Helix-turn-helix domain from Pseudomonadota: edits to an antibody Fv and how each was predicted to fare

The target is a helix-turn-helix protein from Pseudomonadota, possibly one domain of a longer chain.

Target sequence: MQYDPLVLFGKRLIALRKARGWSQERLALESGLARSYIGGIERGQRNIALYNICVLAVTLGISPASMLDFDELA

Starting antibody, heavy-chain then light-chain variable domain: VH: EVQLVQSGAEVKKPGASVKVSCKASGYSDSWVPMSWVRQAPGQRLEWMGYIAFLLDRSKYNEKFTGRVTITRDTSASTAYMELSSLRSEDTAVYYCAREGSGDKPKLGFSFAYWGQGTLVTVSS VL: DIQMTQSPSSLSASVGDRVTITCRASQDIKYHLNWYQQKPGKAPKLLLYYASYLQSGVPSRFSGSGSGTDYTLTISSLQPEDFATYFCQQAIQIQRTFGGGTKVEIK

Folding the sequences together gives this model.
Amino acid sequence: MQYDPLVLFGKRLIALRKARGWSQERLALESGLARSYIGGIERGQRNIALYNICVLAVTLGISPASMLDFDELA
Amino acid sequence: EVQLVQSGAEVKKPGASVKVSCKASGYSDSWVPMSWVRQAPGQRLEWMGYIAFLLDRSKYNEKFTGRVTITRDTSASTAYMELSSLRSEDTAVYYCAREGSGDKPKLGFSFAYWGQGTLVTVSS
Amino acid sequence: DIQMTQSPSSLSASVGDRVTITCRASQDIKYHLNWYQQKPGKAPKLLLYYASYLQSGVPSRFSGSGSGTDYTLTISSLQPEDFATYFCQQAIQIQRTFGGGTKVEIK
């Protein structure tokens, strides 16, 4: 069975945020994205736009490509 | 090979502004933020802020809010730092530094590549 | 801001000595601690990141350890090229802060 890409991205974002030691609220503050939006992304409930993937990458200090590295669920 | 080349030393009077440039050459990823870090004589390093070329997104150290503007020219692979209302305590070496993240999230917010530094002297 | 306190501020050592430098953060930085070497008139050079990971090209005599608020840089056998000033830096927040430095001098 293939994984849902929204669920995979949500898991990747959780792993990256926790590796940085940040709460959802901290990530929201630093990215300028709403906490509820981040929560929805992490739960696999939102189809995040490419621009916002790049905003999260810059905010977390990693490459945009690394945001989509689903094999590295840190 | 990544190289960061900064503009030359500046001598300024109190109240003036200075604008330092930093040109990236060699392999340079546009998504990697460029930071500015200064070091006054005998003092610790002090992060001033960054710009992400990809998003034209800047963040600043609150200490410098209102006095620092960091900008970019993506066509020239160049970042700029402008510091206004100069005081004698702004005398320092100003570095641009590229963060080392990318393929290694643990390198996030590190400074893997540095420019040669630009001495800015503020004296009356 | 997260305040970073280094000790000692300076030390004297001989070639071959084991050197230990400490860095303390004002709050838990969860291994997000980098070490830099700076020689007079030069830009800093990244040595270690995430407390204990060696940057590419850095000799294995450099090692790092620690957790929480307390971190240590160790040089197992000091070489002539290692006489420099060493800085720690917290990398947990976007607003990065540096320690005051430790100058390692020839005894």

No laboratory binding data stand behind anything below: the structures and the outcomes alike are computed predictions. Residues are numbered sequentially along each chain.

Trial 1 made one edit, heavy-chain A52->K. The A52->K variant is thought to leave this binder much less able to bind the target, so the parent sequence stayed as it was. Position 52 is in CDR-H2, where the small alanine sat against target V58. The lysine could not be placed reliably in the model. A likely reason is that a long, charged side chain is a poor replacement for a small one beside a greasy valine.

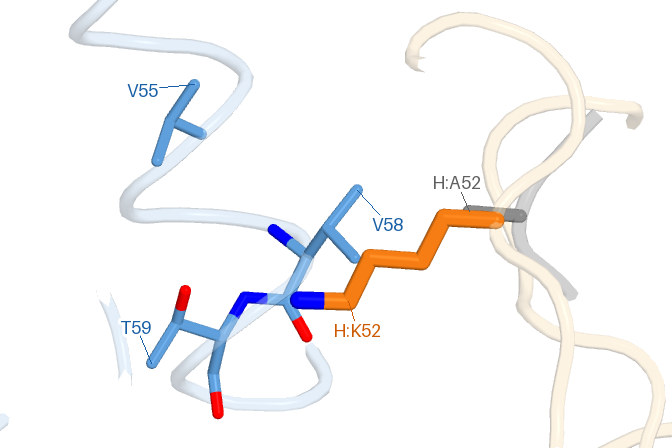
Heavy-chain A52->K laid onto the earlier design's pose, with the old side chain gray, the new one orange and target residues V55, V58 and T59 blue. Each close-up shows one of several predicted models, with close polar atoms joined by dashes; the text follows the consensus of the predictions, so the two can differ.

Trial 2 combined heavy-chain L55->F with light-chain I92->L and I94->L. The triple variant behaved as a badly compromised binder in the predictions, and the parent sequence was kept. Heavy-chain L55, in CDR-H2, lay against target Y51, C54 and V55; phenylalanine kept all three and added V58. In CDR-L3, residue 92 kept its backbone hydrogen bond to target W22, while residue 94 held on to E30 but lost W22. Heavy-chain L54 also came away from C54. The lost packing may have contributed, but it looks modest beside so large a drop, and the trial can't say which edit was responsible.

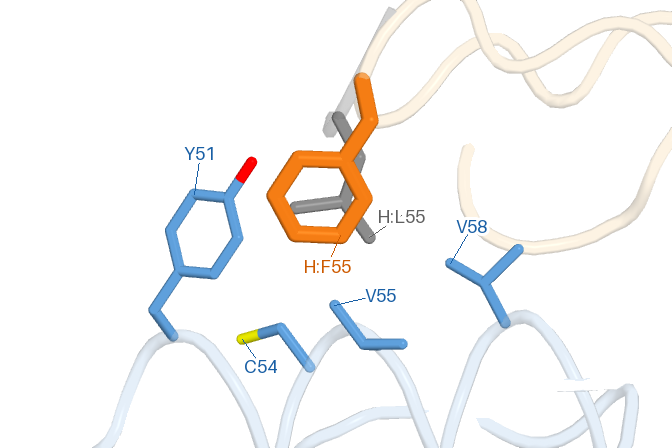
Heavy-chain L55->F, shown with target residues Y51, C54, V55 and V58.

Trial 3 brought together three heavy-chain edits, K59->N, G102->L and G108->T. Computed scoring of this combination against the target places it below the parent sequence, which was therefore retained. In CDR-H2, the K59 side chain had made a salt bridge to target E30 and a hydrogen bond to that residue's backbone; asparagine only brushed E30. The two CDR-H3 edits gained contacts: L102 formed a backbone-to-backbone hydrogen bond with S63, and the T108 side chain bonded to the backbone of L60 and G61. Asparagine carries no charge to pair with E30, which may be why those gains didn't pay off, though the edits weren't separated.

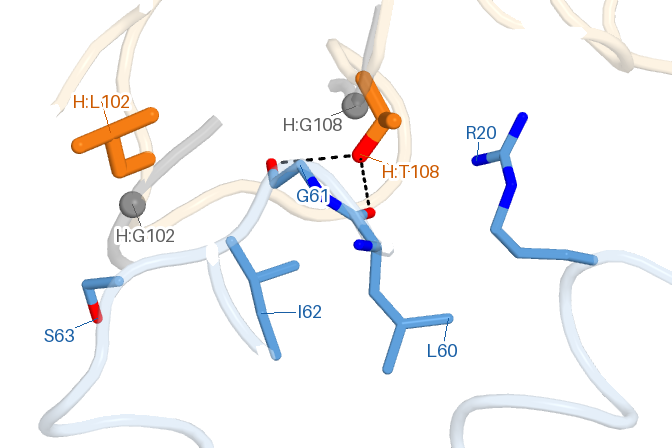
Heavy-chain G102->L and G108->T, shown with target residues R20, L60, G61, I62 and S63.

Trial 4 paired heavy-chain Y50->N and R57->K with light-chain A91->L. Introducing the three together is predicted to lower binding to the target, so the parent sequence carried on unchanged. In CDR-H2, Y50 had lightly touched target V58, and asparagine made no steady contact. The R57 side chain had bonded to the backbone of E30 and S31; lysine merely grazed Y51. In CDR-L3, L91 kept the backbone hydrogen bond to R20. Heavy-chain K59 lost its salt bridge with E30, while F109 picked up T59. Weaker polar contact around E30 is a plausible cause, but no single edit can be blamed from this trial.

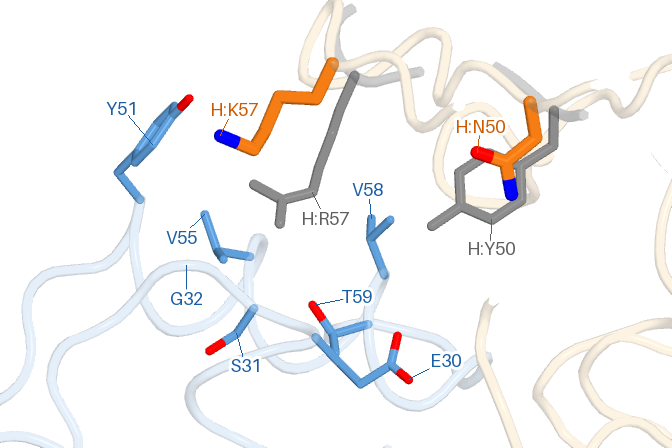
Heavy-chain R57->K and Y50->N, shown with target residues E30, S31, G32, Y51, V55, V58 and T59.

Trial 5 was a single edit, heavy-chain P105->I. By prediction, P105->I leaves the binder a stronger binder, and it became the new parent sequence. Position 105 is in CDR-H3, where proline had rested on target L16 and I62. Isoleucine packed against A19, L60 and I62, and its backbone formed a hydrogen bond to R20. Isoleucine is greasy and flexible enough to fill a nonpolar pocket, which probably suits this mostly hydrophobic patch. Because nothing else changed, the gain can be assigned to this edit.

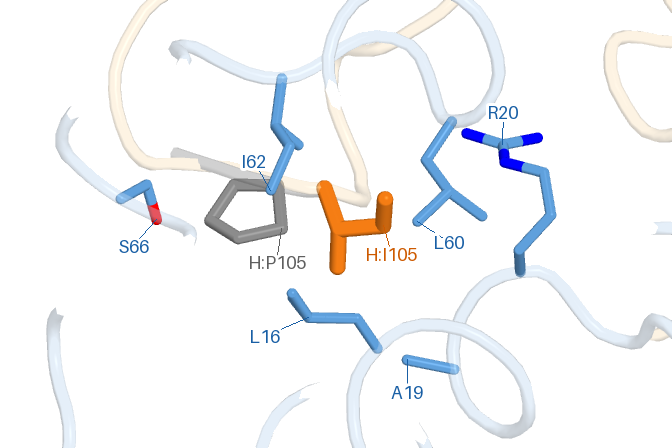
Heavy-chain P105->I, shown with target residues L16, A19, R20, L60, I62 and S66.

Trial 6 put heavy-chain L55->R together with light-chain K30->A and I92->L, now on the I105 background. The combined variant is thought to leave this binder far less able to bind the target, and the parent sequence stood. Heavy-chain L55 had been packing on target Y51, C54 and V55. In CDR-L1, the K30 side chain had bonded to the backbone of G21 and lain against it, and light-chain I92 had its backbone bond to W22. None of the three replacements settled into a dependable position. Arginine's charge is an awkward fit for the greasy surface under position 55, though losing lysine at light-chain 30 could also matter.

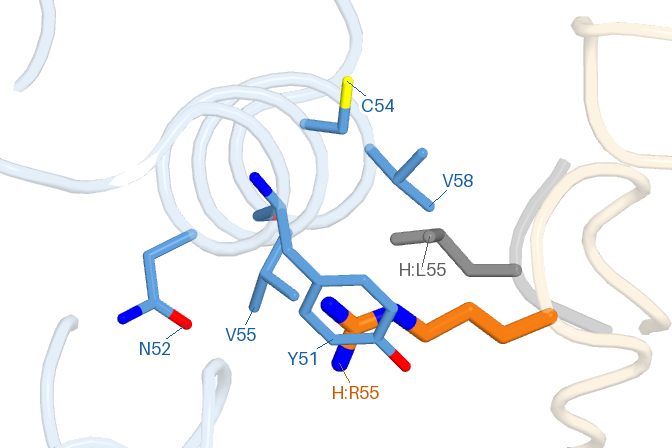
Heavy-chain L55->R laid onto the earlier design's pose, shown with target residues Y51, N52, C54, V55 and V58.

Trial 7 changed light-chain H32->N. Variant H32->N behaved as a binder equivalent to the running best in the predictions, so the parent sequence was not replaced. H32, in CDR-L1, had packed on target R20 and used its side chain to bond to R20 and to the backbone of A19 and R20. Asparagine kept only the bond to the R20 backbone. Light-chain K30 and A91 each lost a hydrogen bond, to G21 and R20, while heavy-chain L54 gained P64, G102 gained S63 and I105 gained L16. Asparagine is smaller but still polar, and the gains elsewhere may have offset what it gave up.

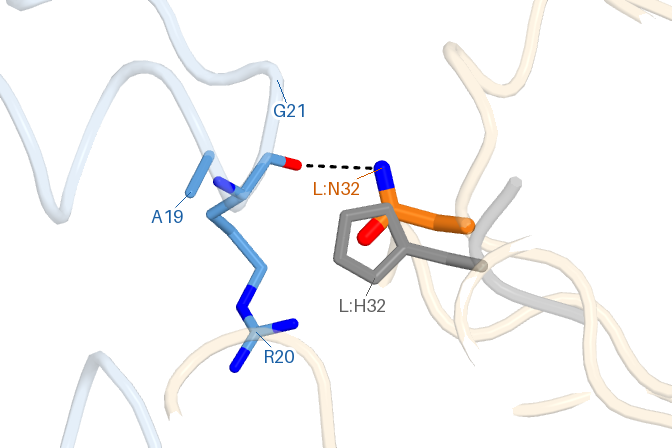
Light-chain H32->N, shown with target residues A19, R20 and G21.

Trial 8 tested light-chain A91->D. Computed scoring of A91->D against the target places it below the running best, and the parent sequence was kept. This CDR-L3 residue reaches target R20 through its backbone, and that hydrogen bond survived the edit. The one listed loss was at a distance, where the heavy-chain R57 side chain let go of the E30 backbone. The contacts don't really explain the drop; an aspartate near an arginine might have looked attractive on charge alone, yet no new contact to R20 appeared.

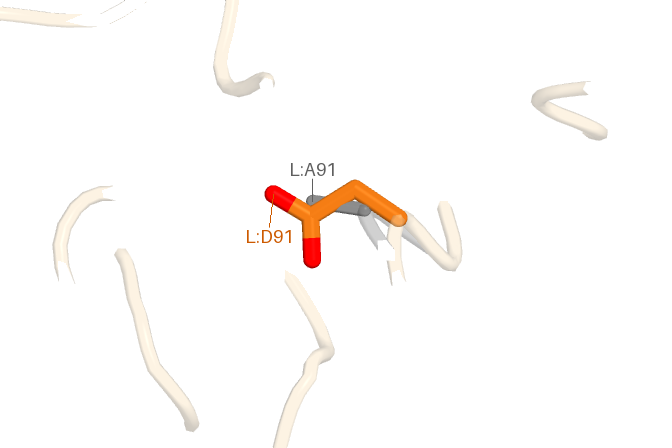
Light-chain A91->D, with no target residue close enough to be drawn.

Trial 9 took light-chain I92->L on its own. Introducing I92->L is predicted to leave binding to the target intact, with no improvement to carry forward. The backbone hydrogen bond to target W22 remained, and leucine also packed on G21. Isoleucine and leucine are similar in size and greasiness, so a neutral result is unsurprising. It also suggests that I92->L wasn't the main problem in trials 2 and 6, although trial 2 was run before I105 was in place.

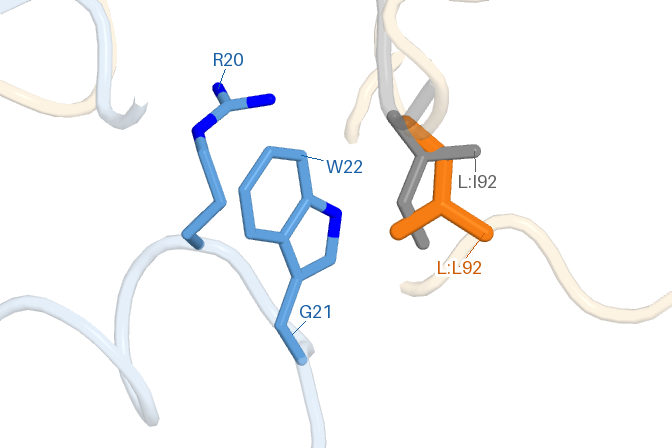
Light-chain I92->L, shown with target residues R20, G21 and W22.

Trial 10 joined heavy-chain L55->G and F109->I with light-chain Y50->K. The triple edit leaves the binder a much weaker binder, by prediction, and the parent sequence remained. Heavy-chain L55 had covered target Y51, C54 and V55, and F109, in CDR-H3, had packed on R20, W22, L60 and G61. Light-chain Y50, in CDR-L2, had only a light touch on A19. The model gave no trustworthy placement for any of the new residues. Glycine has no side chain with which to cover the greasy surface at 55, and isoleucine lacks the aromatic ring of F109, so either heavy-chain edit could have done much of the damage.

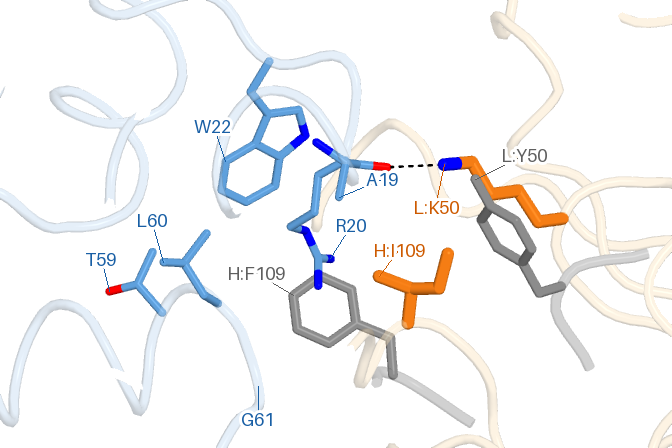
Heavy-chain F109->I and light-chain Y50->K, shown with target residues A19, R20, W22, T59, L60 and G61.

Trial 11 changed heavy-chain L54->F. The L54->F variant is thought to leave this binder just as able to bind the target, so the parent sequence didn't change. L54 sits in CDR-H2 and had packed on target C54 and V58; phenylalanine kept both and added P64. Next to it, L55 gained V58. Against that, the heavy-chain R57 side chain lost its bond to the E30 backbone and light-chain K30 no longer packed on G21. A larger hydrophobic group seems to be tolerated here, with gains and losses roughly cancelling.

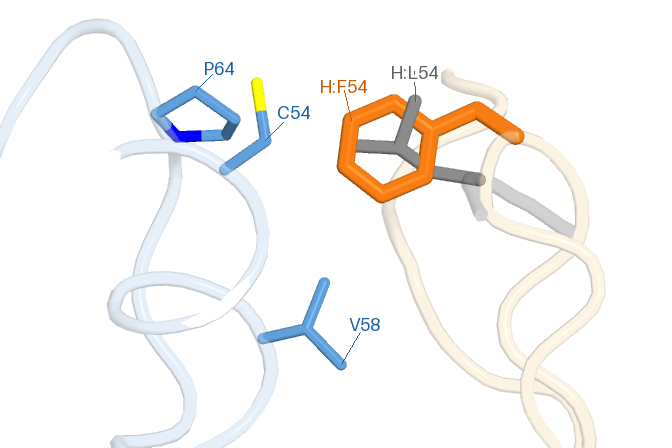
Heavy-chain L54->F, shown with target residues C54, V58 and P64.

Trial 12 introduced heavy-chain G108->S. In the predictions, variant G108->S behaved as a binder equivalent to the running best, and the parent sequence was left alone. Glycine at this CDR-H3 position had come only lightly near target R20 and G61. Serine made a hydrogen bond to R20 and packed on G61. Serine is small and polar, so it can add a contact without much crowding, but the extra bond brought no predicted benefit.

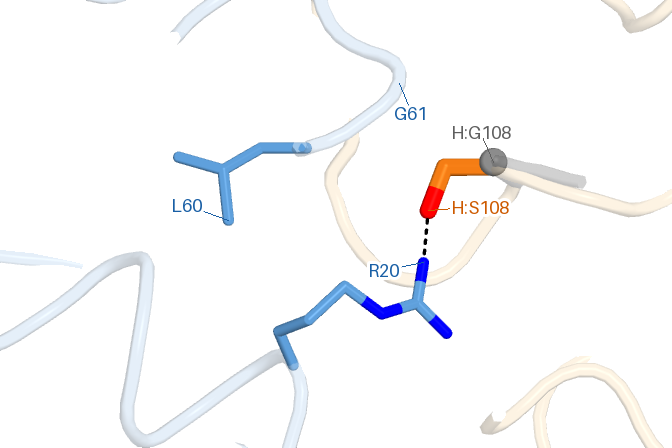
Heavy-chain G108->S, shown with target residues R20, L60 and G61.

Trial 13 tried heavy-chain R57->K alone. Computed scoring of R57->K against the target places it level with the running best, so the parent sequence held. The arginine side chain's hydrogen bonds to the backbone of target E30 and S31 disappeared, and lysine just skimmed S31 and V55. Heavy-chain L55 gained packing on V58. Lysine keeps the positive charge, which may be enough here. On this background, then, R57->K was not harmful by itself, which shifts suspicion in trial 4 toward Y50->N, A91->L or the combination.

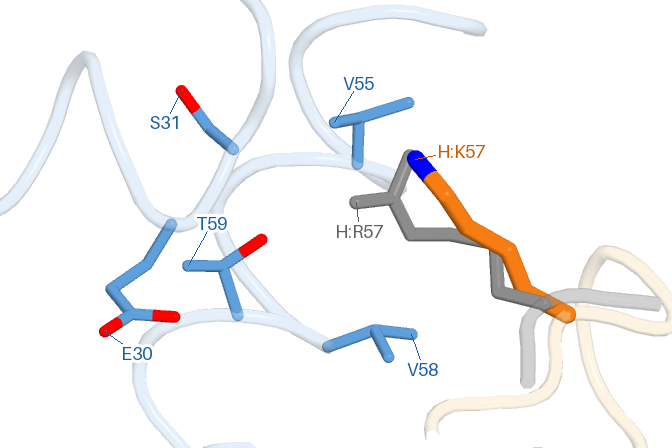
Heavy-chain R57->K, shown with target residues E30, S31, V55, V58 and T59.

Trial 14 swapped one aromatic for another, heavy-chain F109->W. Introducing F109->W is predicted to lower binding to the target, and the parent sequence was retained. Phenylalanine had packed on target R20, W22, L60 and G61; tryptophan kept R20 and W22 but lost L60 and G61. The light-chain H32 side chain also lost its hydrogen bond to the R20 side chain. Tryptophan is bulkier than phenylalanine, and that extra size may not fit this site.

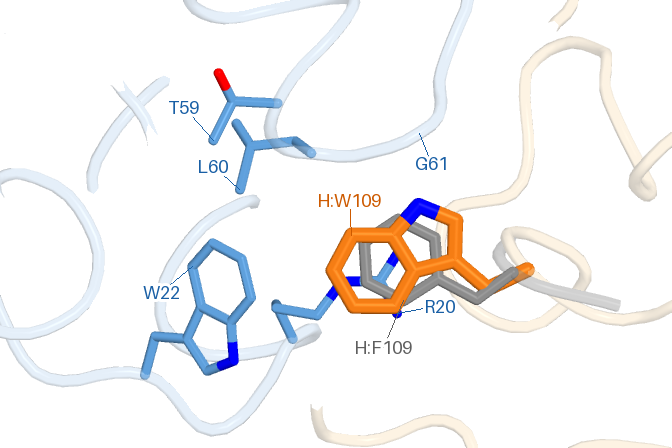
Heavy-chain F109->W, shown with target residues R20, W22, T59, L60 and G61.

Trial 15 returned to CDR-H2 with heavy-chain L54->Y. By prediction, L54->Y leaves the binder an equally good binder, which gave no reason to update the parent sequence. Tyrosine kept the packing on target C54 and V58, and both neighbours, heavy-chain Y50 and L55, gained contact with V58. Like phenylalanine, tyrosine offers a large aromatic face, so this position appears forgiving of size, but the additional packing didn't register as an advantage.

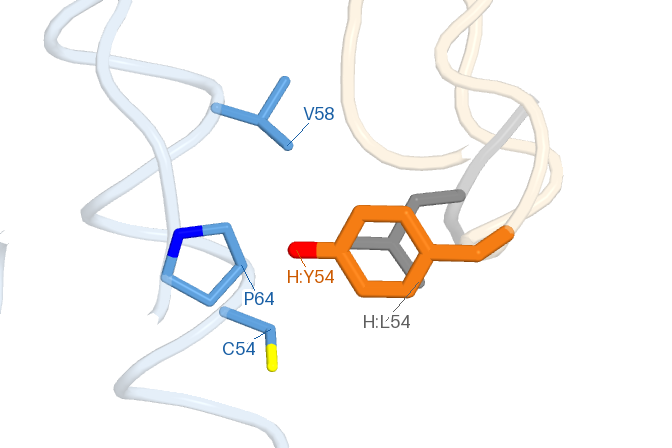
Heavy-chain L54->Y, shown with target residues C54, V58 and P64.

Trial 16 combined heavy-chain I105->D and F109->S with light-chain I94->R. The triple variant is thought to leave this binder far less able to bind the target, and the parent sequence was kept. D105 formed a salt bridge with target R12 and a hydrogen bond to S66, but the packing on A19, L60 and I62 was gone, as was the backbone bond to R20. S109 kept only a hydrogen bond to R20, and light-chain R94 kept E30 but lost W22. Small or charged side chains can't replace that much greasy contact, which is the likeliest reading, though the three edits can't be ranked.

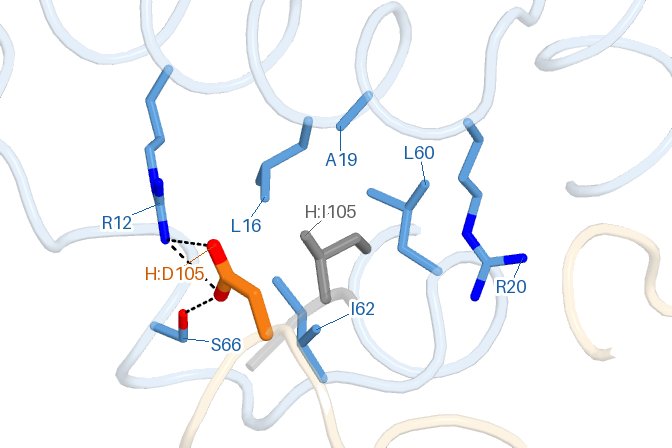
Heavy-chain I105->D, shown with target residues R12, L16, A19, R20, L60, I62 and S66.

Trial 17 made three heavy-chain edits, W31->A, K104->Q and F109->E. The combination behaved as a severely compromised binder in the predictions, so the parent sequence stayed. W31, in CDR-H1, had packed on target I62, S63 and P64, and F109 had its usual cluster of R20, W22, L60 and G61. K104 had no steady contact to lose. None of the replacements was positioned with confidence. Taking away two large aromatic side chains at once probably removes much of the nonpolar contact, but their separate shares are unknown.

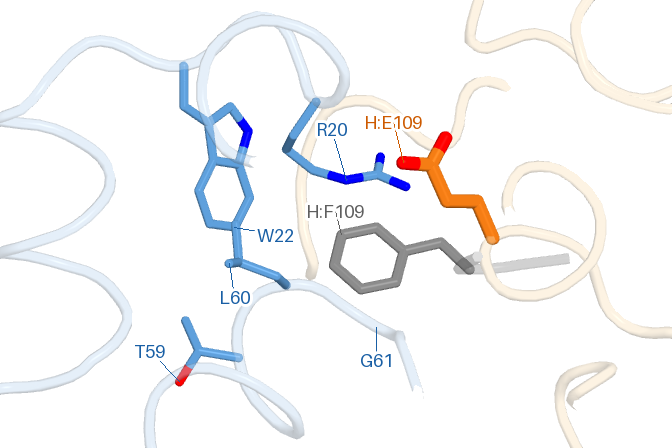
Heavy-chain F109->E laid onto the earlier design's pose, shown with target residues R20, W22, T59, L60 and G61.

Trial 18 combined heavy-chain L55->I and D103->K with light-chain Q93->S. Computed scoring of this trio against the target places it above the running best, and it became the new parent sequence. I55 kept target Y51, C54 and V55, added V58, and formed a backbone hydrogen bond to Y51. In CDR-H3, D103 had barely met S63 and S66; K103 made a backbone bond to S66, and neighbouring K104 gained a salt bridge with E72. In CDR-L3, S93 bonded to R26. The heavy-chain R57 side chain gained T59, while L54 lost V58. Replacing a negative charge with a positive one near E72 may have helped, but the edits were never tested apart.

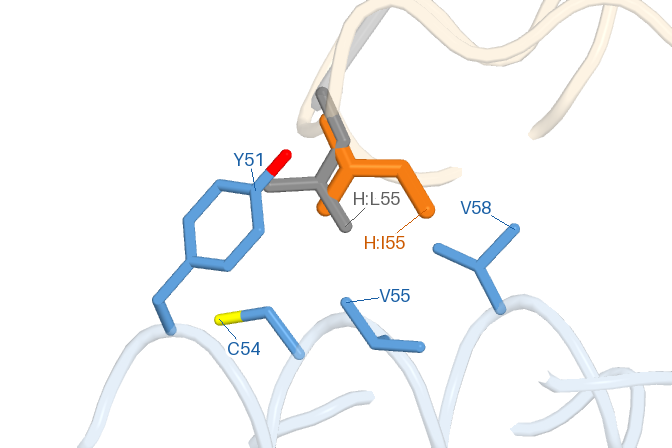
Heavy-chain L55->I, shown with target residues Y51, C54, V55 and V58.

That last variant is the overall best, predicted to bind better than the starting antibody. It carries four changes: heavy-chain P105->I, L55->I and D103->K, and light-chain Q93->S.

Final antibody, heavy-chain then light-chain variable domain: VH: EVQLVQSGAEVKKPGASVKVSCKASGYSDSWVPMSWVRQAPGQRLEWMGYIAFLIDRSKYNEKFTGRVTITRDTSASTAYMELSSLRSEDTAVYYCAREGSGKKIKLGFSFAYWGQGTLVTVSS VL: DIQMTQSPSSLSASVGDRVTITCRASQDIKYHLNWYQQKPGKAPKLLLYYASYLQSGVPSRFSGSGSGTDYTLTISSLQPEDFATYFCQQAISIQRTFGGGTKVEIK

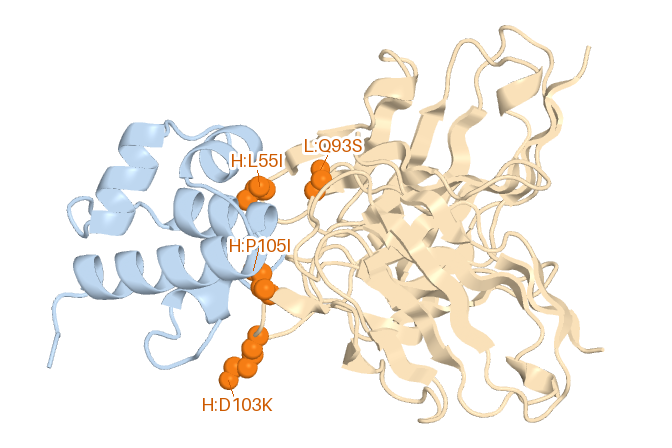
The whole final complex, with the target pale blue, the binder pale orange and the side chains that differ from the start as orange spheres.

What does this target want from a binder? The predictions favor a greasy CDR-H3 core. Heavy-chain 109 should stay phenylalanine: tryptophan alone was predicted to be worse, and isoleucine, serine and glutamate all appeared in combinations that fell far behind. Heavy-chain 105 favors isoleucine over proline, while aspartate there came with a large loss in a triple edit. W31 looks worth keeping for its packing on I62, S63 and P64, though its removal was never tested alone.

In CDR-H2, position 55 favors a branched hydrophobic residue facing Y51, C54, V55 and V58. Arginine and glycine are best avoided there, and phenylalanine is doubtful, with the caveat that every edit at 55 had company. Position 54 accepts leucine, phenylalanine or tyrosine about equally. Position 52 should stay small, not lysine. K59 is a sensible match for E30, and position 57 tolerates arginine or lysine.

Positive charge at heavy-chain 103 and 104 may suit the target's end near E72. On the light-chain, keep 91 as alanine, since aspartate was predicted to hurt; treat 92 as open to isoleucine or leucine, and 32 as open to histidine or asparagine. K30 and I94 are safest left alone until tested singly. The broader lesson is that an extra contact did not guarantee a better prediction, as G108->S and both L54 edits showed.